# Side-chain swaps in a minibinder against a bacterial restriction endonuclease

Target, a bacterial restriction endonuclease: MCRMSVLAPYNPLEKRHLAESVANALLHRPIEPLAPTQPFEGAGIYAIYYTGDFPAYAKVADKNRDGAFALPIYIGKADPMGGRRGGDFDAPHGRALWNRLADHAKSVAQADNLTSEDFACRFLAVDDVWIRMAERMLISWHFPVWNLVVDGFGNHDPGGRRATQYRSPWDVLHPGRTWAVKLADSGVTPEDISTKVATHLEARERAEQEKAAADEAAAKS

Starting binder: QSSSYSLSERRFLLKEVLKQIDKFMYLIRHGGSSSFSEEEIEEFYEKEAKILRSLGYDVDGMDLMDLMFLFDEQDDEAEEEEEEEEEEEQ

Folding the sequences together gives this model.
């Protein structure tokens, strides 16, 4: 037995079911360009998909070809209180989700070795209670490269007081964000990161192959 | 207090624990009913729980799903620090 339910009056199973419902709803949303052209209000969750030809992401792009969009490269959220500008009081829900997607579109547009047209997204406006749990479920369901290996995509400009922070792996692999050039060199190379991406995607592929084999065996019994 | 970690070390370790939980949950979802024994699941849980306890977290009564949700506030703390710096600049 690996747990005791002291101090946890929740029913985690009920939360799990609601979070699963929200996560599945996101996956049924239509694919749209990153970023959406029309501003909209709301907070929520989103998935970003890659279809381009950056070598380290070939296996990701393969899963998204021909309109399949089966493997997000990134899963994220925008909290109702997450907008630092525009204030929640000025617009109760604000444009947190739209602003977040627009920021991401700017990041990929600035990157020297990425092409904006190679990115698409799904997004779902949702009440804040379930945003965090649904995001975590989607990450655990898809094992996305930018969440698990290539950290830092979602970072903001740290400002002058934090200019001594290290450059993230994302900014090392995809240079171009103007504020990231000023950050300290971590010593991690693009090759180091690409090797970790390859290992990650191989592990994902093995898990998928094992599941397919198990499902086939169960169907024959 | 069996360990003393700087703020950056704590943040790194928490992020690594979360990544390992995400990986394990993914493998459970895709590995089918026979991919991990109860013993293997317990071993994984205790490894990650030990790290969390060394960082000061009380994880008693939590299952693996609860651990997965524990760290949502880490990203919020980073955003709060950025917000505080912006406010000080004003």
């Amino acid at each position: 037995m690996c747990r005791m339910s002291v101090l946890a009056p929740y029913n985690p199973l009920e939360k799990r079911h609601l979070a699963e419902s929200v996560a599945n709803a996101l996956l049924h949303r239509p694919i749209e360009p990153l970023a959406p052209t029309q501003p909209f209000e709301g907070a929520g969750i989103y998935a970003i998909y890659y279809t381009g030809d950056f070598p380290a992401y070939a296996k990701v792009a393969d899963k998204n070809r021909d309109g399949a969009f089966a493997l997000p490269i990134y899963i994220g959220k925008a909290d109702p209180m997450g907008g630092r500008r525009g204030g929640d009081f000025d617009a109760p829900h604000g444009r947190a989700l739209w602003n977040r997607l627009a920021d991401h579109a700017k990041s990929v547009a600035q990157a020297d070795n990425l092409t904006s047209e190679d990115f698409a997204c799904r997004f779902l406006a949702v009440d804040d209670v379930w945003i965090r749990m649904a995001e975590r479920m989607l990450i655990s369901w898809h094992f996305p490269v930018w969440n698990l290996v290539v950290d830092g995509f979602g970072n903001h400009d740290p400002g002058g007081r934090r200019a001594t922070q290290y450059r993230s792996p994302w900014d090392v692999l995809h240079p171009g964000r103007t504020w990231a050039v000023k950050l300290a060199d971590s010593g991690v190379t693009p090759e180091d990161i690409s090797t970790k991406v390859a290992t990650h995607l191989e592990a994902r592929e093995r898990a998928e192959q094992e599941k397919a084999a198990a499902d086939e065996a169960a169907a024959k019994s | 207090q069996s360990s003393s970690y700087s703020l950056s070390e704590r943040r790194f370790l928490l992020k690594e624990v979360l990544k390992q939980i995400d990986k394990f949950m993914y493998l459970i979802r895709h590995g089918g009913s026979s991919s991990f024994s109860e013993e293997e699941i317990e071993e994984f849980y205790e490894k990650e729980a030990k790290i969390l306890r060394s960082l000061g977290y009380d994880v008693d009564g939590m299952d693996l799903m609860d651990l997965m949700f524990l760290f949502d506030e880490q990203d919020d703390e980073a955003e709060e620090e950025e917000e505080e710096e912006e406010e000080e600049e004003q």

Every structure and binding outcome described here is a computational prediction, not a measurement.

## H30M

What happens when methionine replaces the binder's H30, in helix 1?

Prediction: The variant ranks better and becomes the baseline. Histidine packs against target A207 and K211, with a backbone hydrogen bond to K211. Methionine loses that bond but also reaches E208, so its flexible chain may fit this helical surface better. The pose shifts, separating binder Y26 from target H142 and binder M68 from target M137.

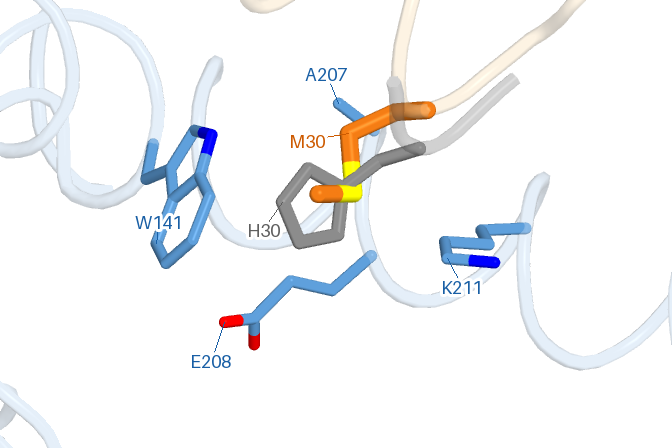
H30M beside target W141, A207, E208 and K211, with the old side chain gray, the new one orange and target residues blue. Each close-up shows one of several predicted models, with close polar atoms joined by dashes; the description keeps to bonds found in a majority of the models.

## R29H

How does histidine fare in place of the neighboring R29?

Prediction: It underperforms the baseline in silico. Both residues lie against target W141, though the pose shifts. Arginine's reach and positive charge may suit the aromatic ring better.

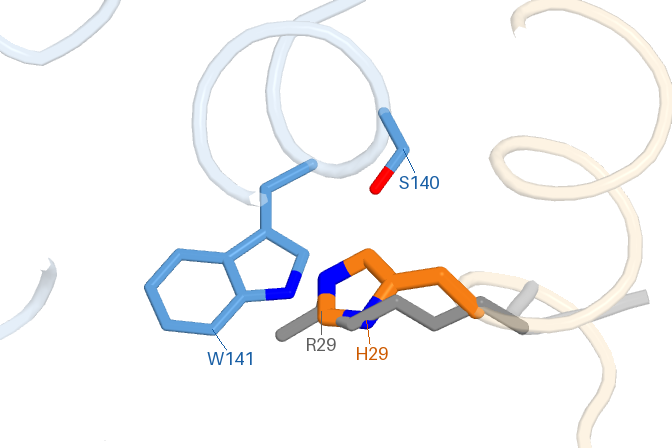
R29H beside target S140 and W141.

## K23V

What does valine do at K23 in helix 1?

Prediction: The swap is expected to hurt badly, leaving no reliable pose. Lysine rests on target F143, and short, branched valine may cover that ring poorly.

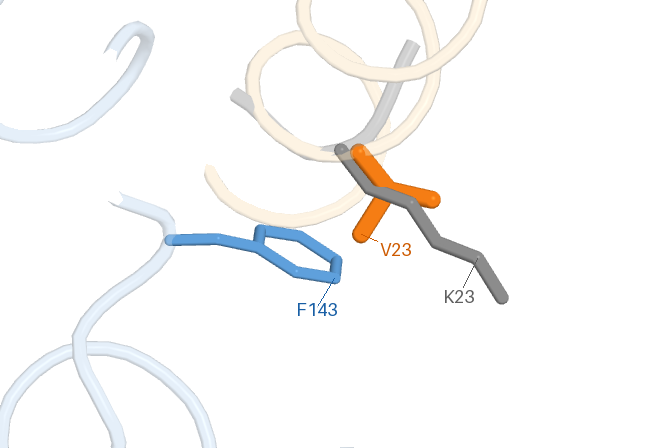
K23V beside target F143.

## L27Q, M30R and M68I

What follows from two polar swaps in helix 1 and isoleucine in helix 3?

Prediction: The variant ranks far worse and cannot be placed confidently. In the baseline, L27 grazes target A207, M30 covers A207, E208 and K211, and M68 packs against R136 with a backbone hydrogen bond. Arginine near K211 could be repelled, but no swap is tested alone.

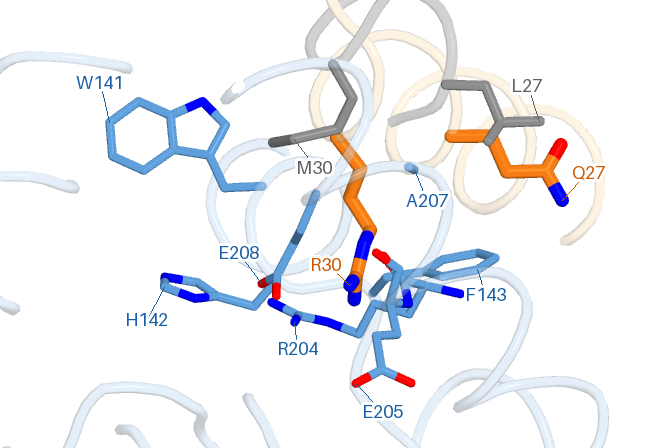
M30R and L27Q laid onto the earlier pose, near target F143, R204, A207 and E208.

## M30F, M68F and E86Q

What if both methionines become phenylalanine and loop residue E86 loses its charge?

Prediction: Together they are predicted to impair binding severely, with no dependable pose. Rigid rings may fit poorly where M30 meets target A207 and M68 meets R136. E86, which packs against and hydrogen-bonds to target R161, could also matter.

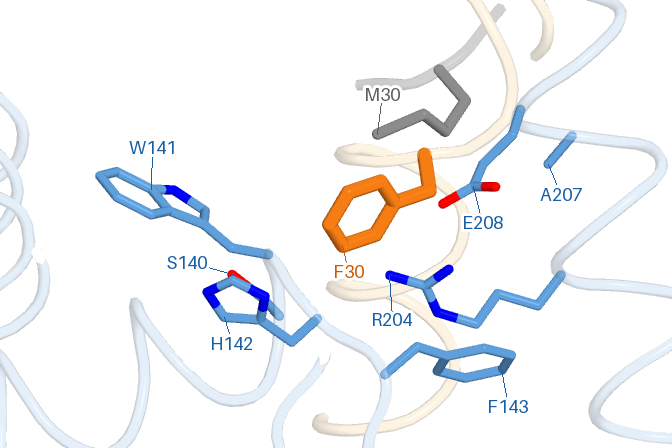
M30F laid onto the earlier pose, near target W141, R204, A207 and E208.

## Y26I

How does isoleucine compare with Y26 in helix 1?

Prediction: It ranks worse and adopts a different pose. Tyrosine spans target W141, F143, R204 and A207, whereas isoleucine meets I139, F143 and L148. A broad ring probably bridges the original patch better.

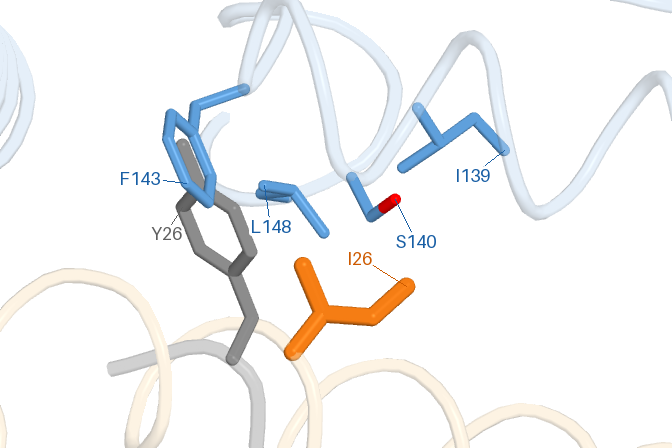
Y26I near target I139, S140, F143 and L148, with the old binder laid onto the new pose.

## K19G, L27Q and F69L

What comes of glycine and glutamine in helix 1, with leucine in helix 3?

Prediction: The combination is expected to hurt, and the pose changes. Glycine forfeits K19's packing on target L148 and salt bridge to D151, while glutamine loses L27's light touch on A207. Position 69 keeps target M133 but trades R136 for R16 and M137. The lost charge pair is one plausible cause among several.

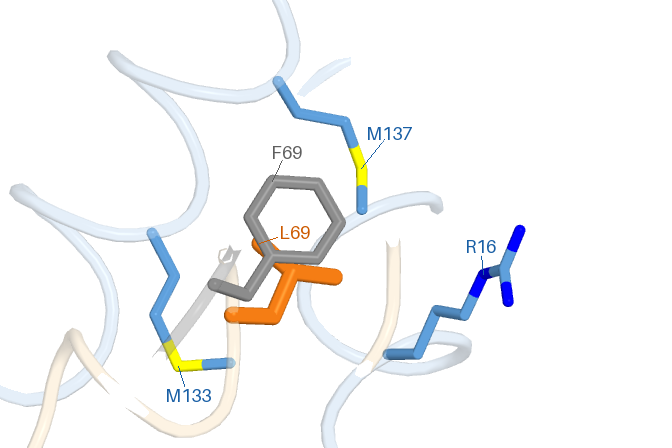
F69L near target R16, M133 and M137, with the old binder laid onto the new pose.

## K23F

What does an aromatic ring do at binder position 23?

Prediction: The variant ranks far worse, with its placement uncertain. Phenylalanine might in principle stack on target F143, yet it fares badly, as valine does. Lysine's flexibility or charge may matter more than hydrophobicity.

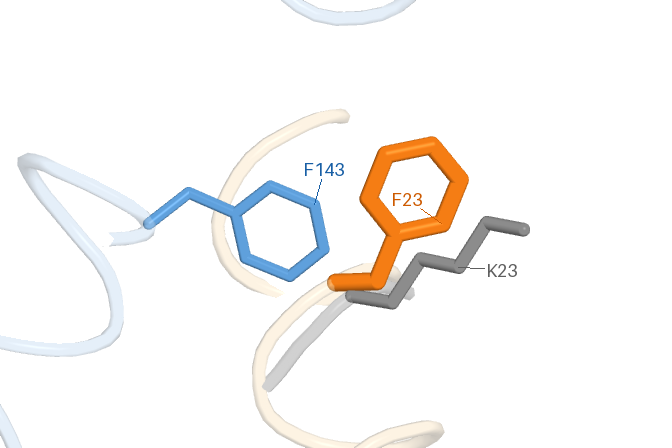
K23F beside target F143.

## M30K, F69Y and Q90W

How do lysine in helix 1, tyrosine in helix 3 and a terminal tryptophan fare?

Prediction: They underperform heavily in silico, yielding no convincing pose. Lysine brings positive charge to M30's site near target K211, tyrosine adds a hydroxyl where F69 meets M133 and R136, and tryptophan adds bulk where Q90 meets R161. Any could be responsible.

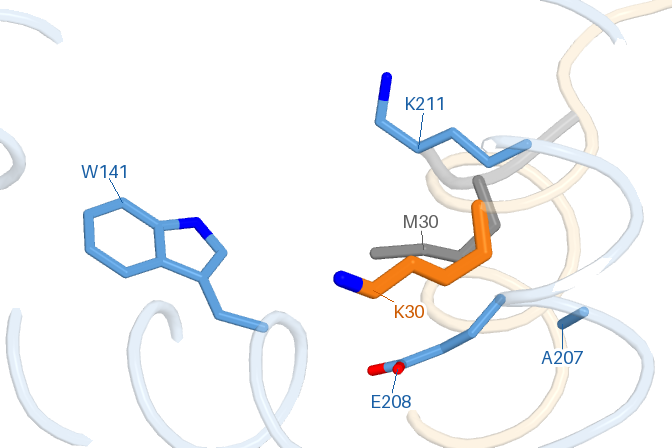
M30K beside target W141, A207, E208 and K211.

## L18A

What happens when L18 in helix 1 shrinks to alanine?

Prediction: The swap is predicted to be very harmful, and no trustworthy pose emerges. The baseline contact is a backbone hydrogen bond to target R136, which alanine could also make, so the contacts do not explain this result.

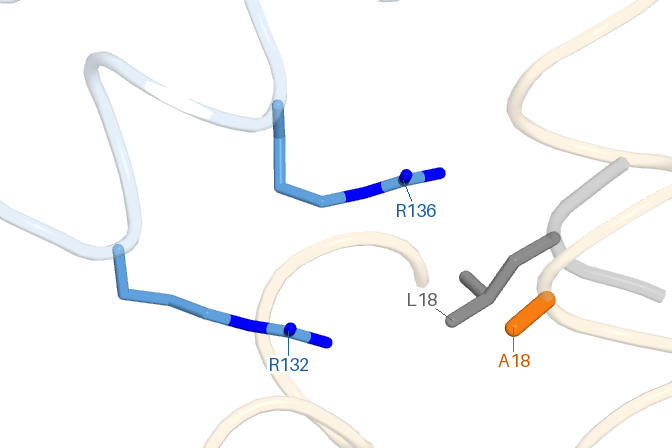
L18A laid onto the earlier pose, near target R132 and R136.

## D22I

What if D22 in helix 1 becomes isoleucine?

Prediction: The swap is predicted to improve binding and joins H30M in the baseline. Aspartate forms a salt bridge with target R136 while lying against I139 and L148. In a shifted pose, isoleucine gives up the bridge, keeps both hydrophobic neighbors and adds S140. Nonpolar packing here seems worth more than the charge pair.

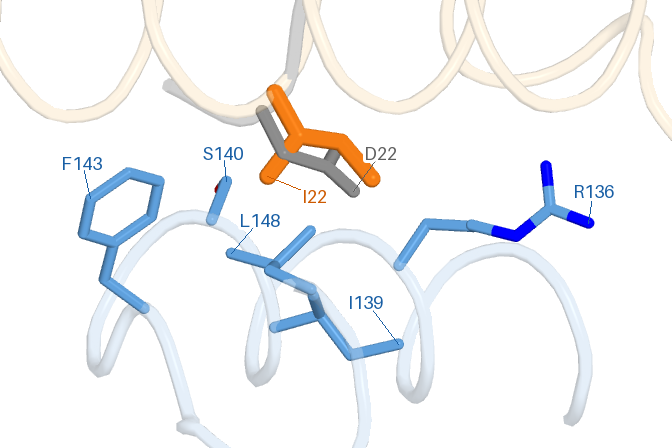
D22I beside target R136, I139, S140, F143 and L148.

## K23Y, F69I and E82D

What results from tyrosine in helix 1, isoleucine in helix 3 and a shorter acid in the tail?

Prediction: The variant ranks far worse, without a credible pose. It alters K23's contact with target F143 and F69's with M133, R136 and M137; E82 has no lasting partner. Earlier swaps make position 23 a suspect, though it is not isolated here.

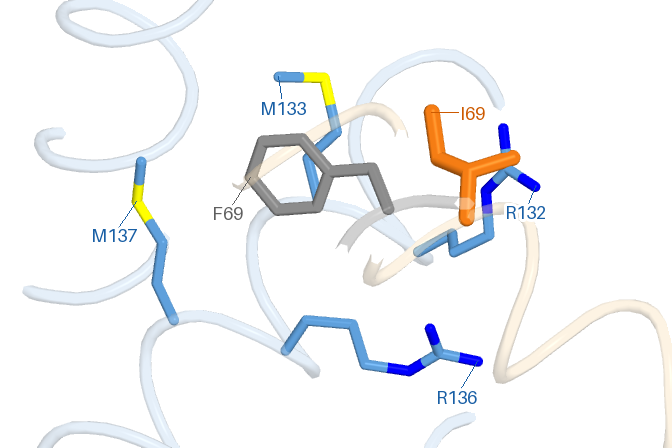
F69I laid onto the earlier pose, near target R132, M133, R136 and M137.

## F71Q

How does glutamine fare at F71, in the loop after helix 3?

Prediction: It is expected to hurt greatly, leaving the pose unresolved. F71's backbone hydrogen bond to target R136 does not explain this. The ring may support the binder's own fold.

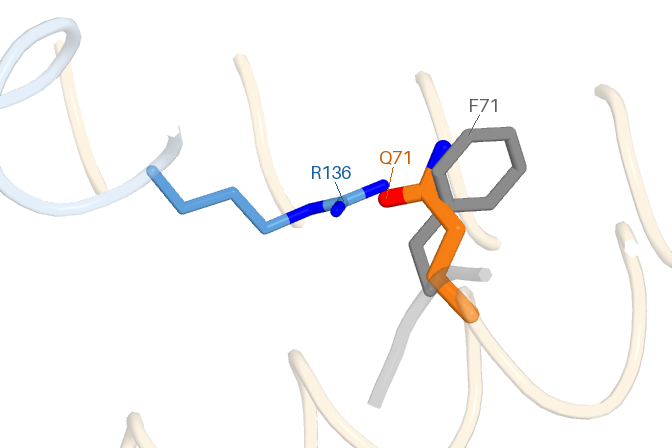
F71Q beside target R136.

## S33K

What does lysine do at S33, in the loop after helix 1?

Prediction: The swap is predicted to be harmless but brings no clear gain, so the baseline stays. The pose shifts, yet neither residue touches the target consistently.

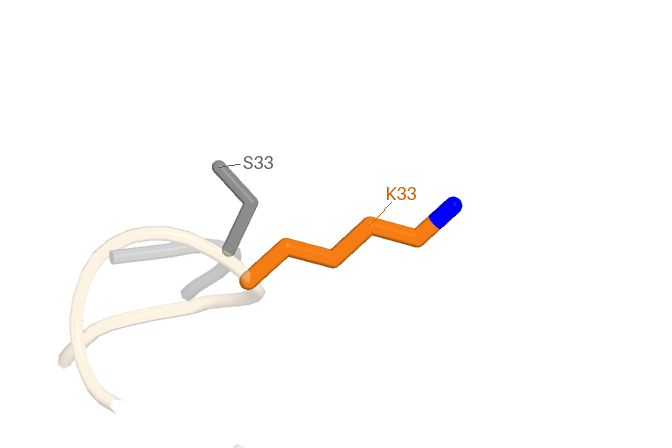
S33K, with no target residue close enough to draw.

## K19R, Y26F and M65L

What is the effect of conservative swaps across helices 1 and 3?

Prediction: The variant ranks about the same and is not kept. Arginine preserves K19's packing on target L148 and bridge to D151, but loses the hydrogen bond to L148's backbone. Phenylalanine retains Y26's neighbors S140, W141, F143 and R204 and adds A207, while leucine, like M65, meets R16. Similar chemistry apparently does similar work, although the pose shifts.

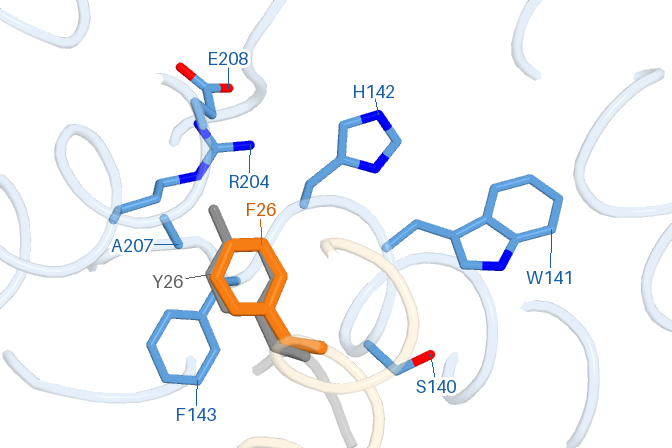
Y26F near target S140, W141, F143, R204 and A207.

## L18D, M65Y and D72S

What follows from aspartate in helix 1, tyrosine in helix 3 and serine in the next loop?

Prediction: The variant outperforms the baseline in silico, and all three swaps are kept. Position 18 goes from packing on target R136 to forming a salt bridge with it, a charge pairing unavailable to the earlier alanine. Y65 keeps target R16 and adds M137, while S72 replaces a bridge to R132 with packing.

As the pose shifts, binder I22 gains target R136, F69 gains target K15, and D76 pairs with target K77, while binder D63 loses its bridge to R16. No single swap can take the credit.

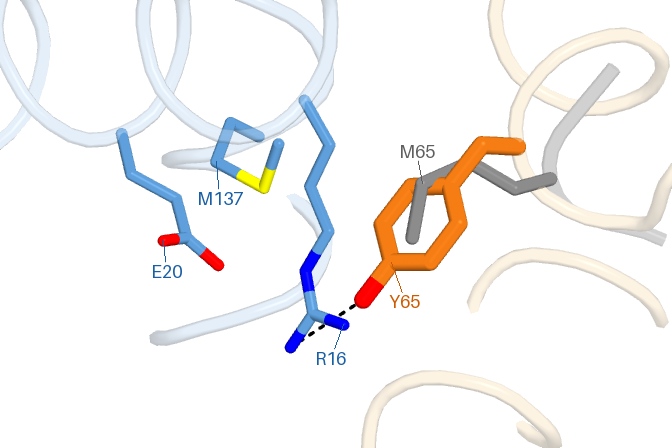
M65Y beside target R16, E20 and M137.

## The final design

The best design carries L18D, D22I, H30M, M65Y and D72S. It ranks far better than the start, with a confidently predicted interface.

Final binder: QSSSYSLSERRFLLKEVDKQIIKFMYLIRMGGSSSFSEEEIEEFYEKEAKILRSLGYDVDGMDLYDLMFLFSEQDDEAEEEEEEEEEEEQ

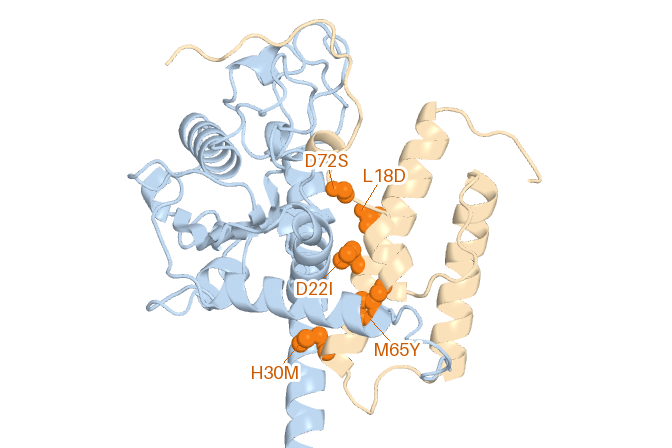
The final complex, with the target pale blue, the binder pale orange and side chains that differ from the start as orange spheres.

## What this target wants

Along binder helix 1, the predictions favor a nonpolar residue at 22 against target I139 and L148, an aromatic at 26 against W141 and F143, and methionine at 30 against A207, E208 and K211. They favor keeping binder K23 and R29 beside the target's aromatic rings, and a positive charge at 19 for target D151.

With less certainty, since these swaps come in groups, they favor aspartate at binder position 18 for target R136, tyrosine at 65, and keeping M68 and F69 on the target helix bearing M133, R136 and M137. Binder D75 and D76 add modelled salt bridges to target R100 and K77.

The predictions argue against alanine at binder position 18, valine or phenylalanine at 23, isoleucine at 26, histidine at 29 and glutamine at 71. Positive or aromatic replacements for M30 also look risky, though they appear only alongside other swaps.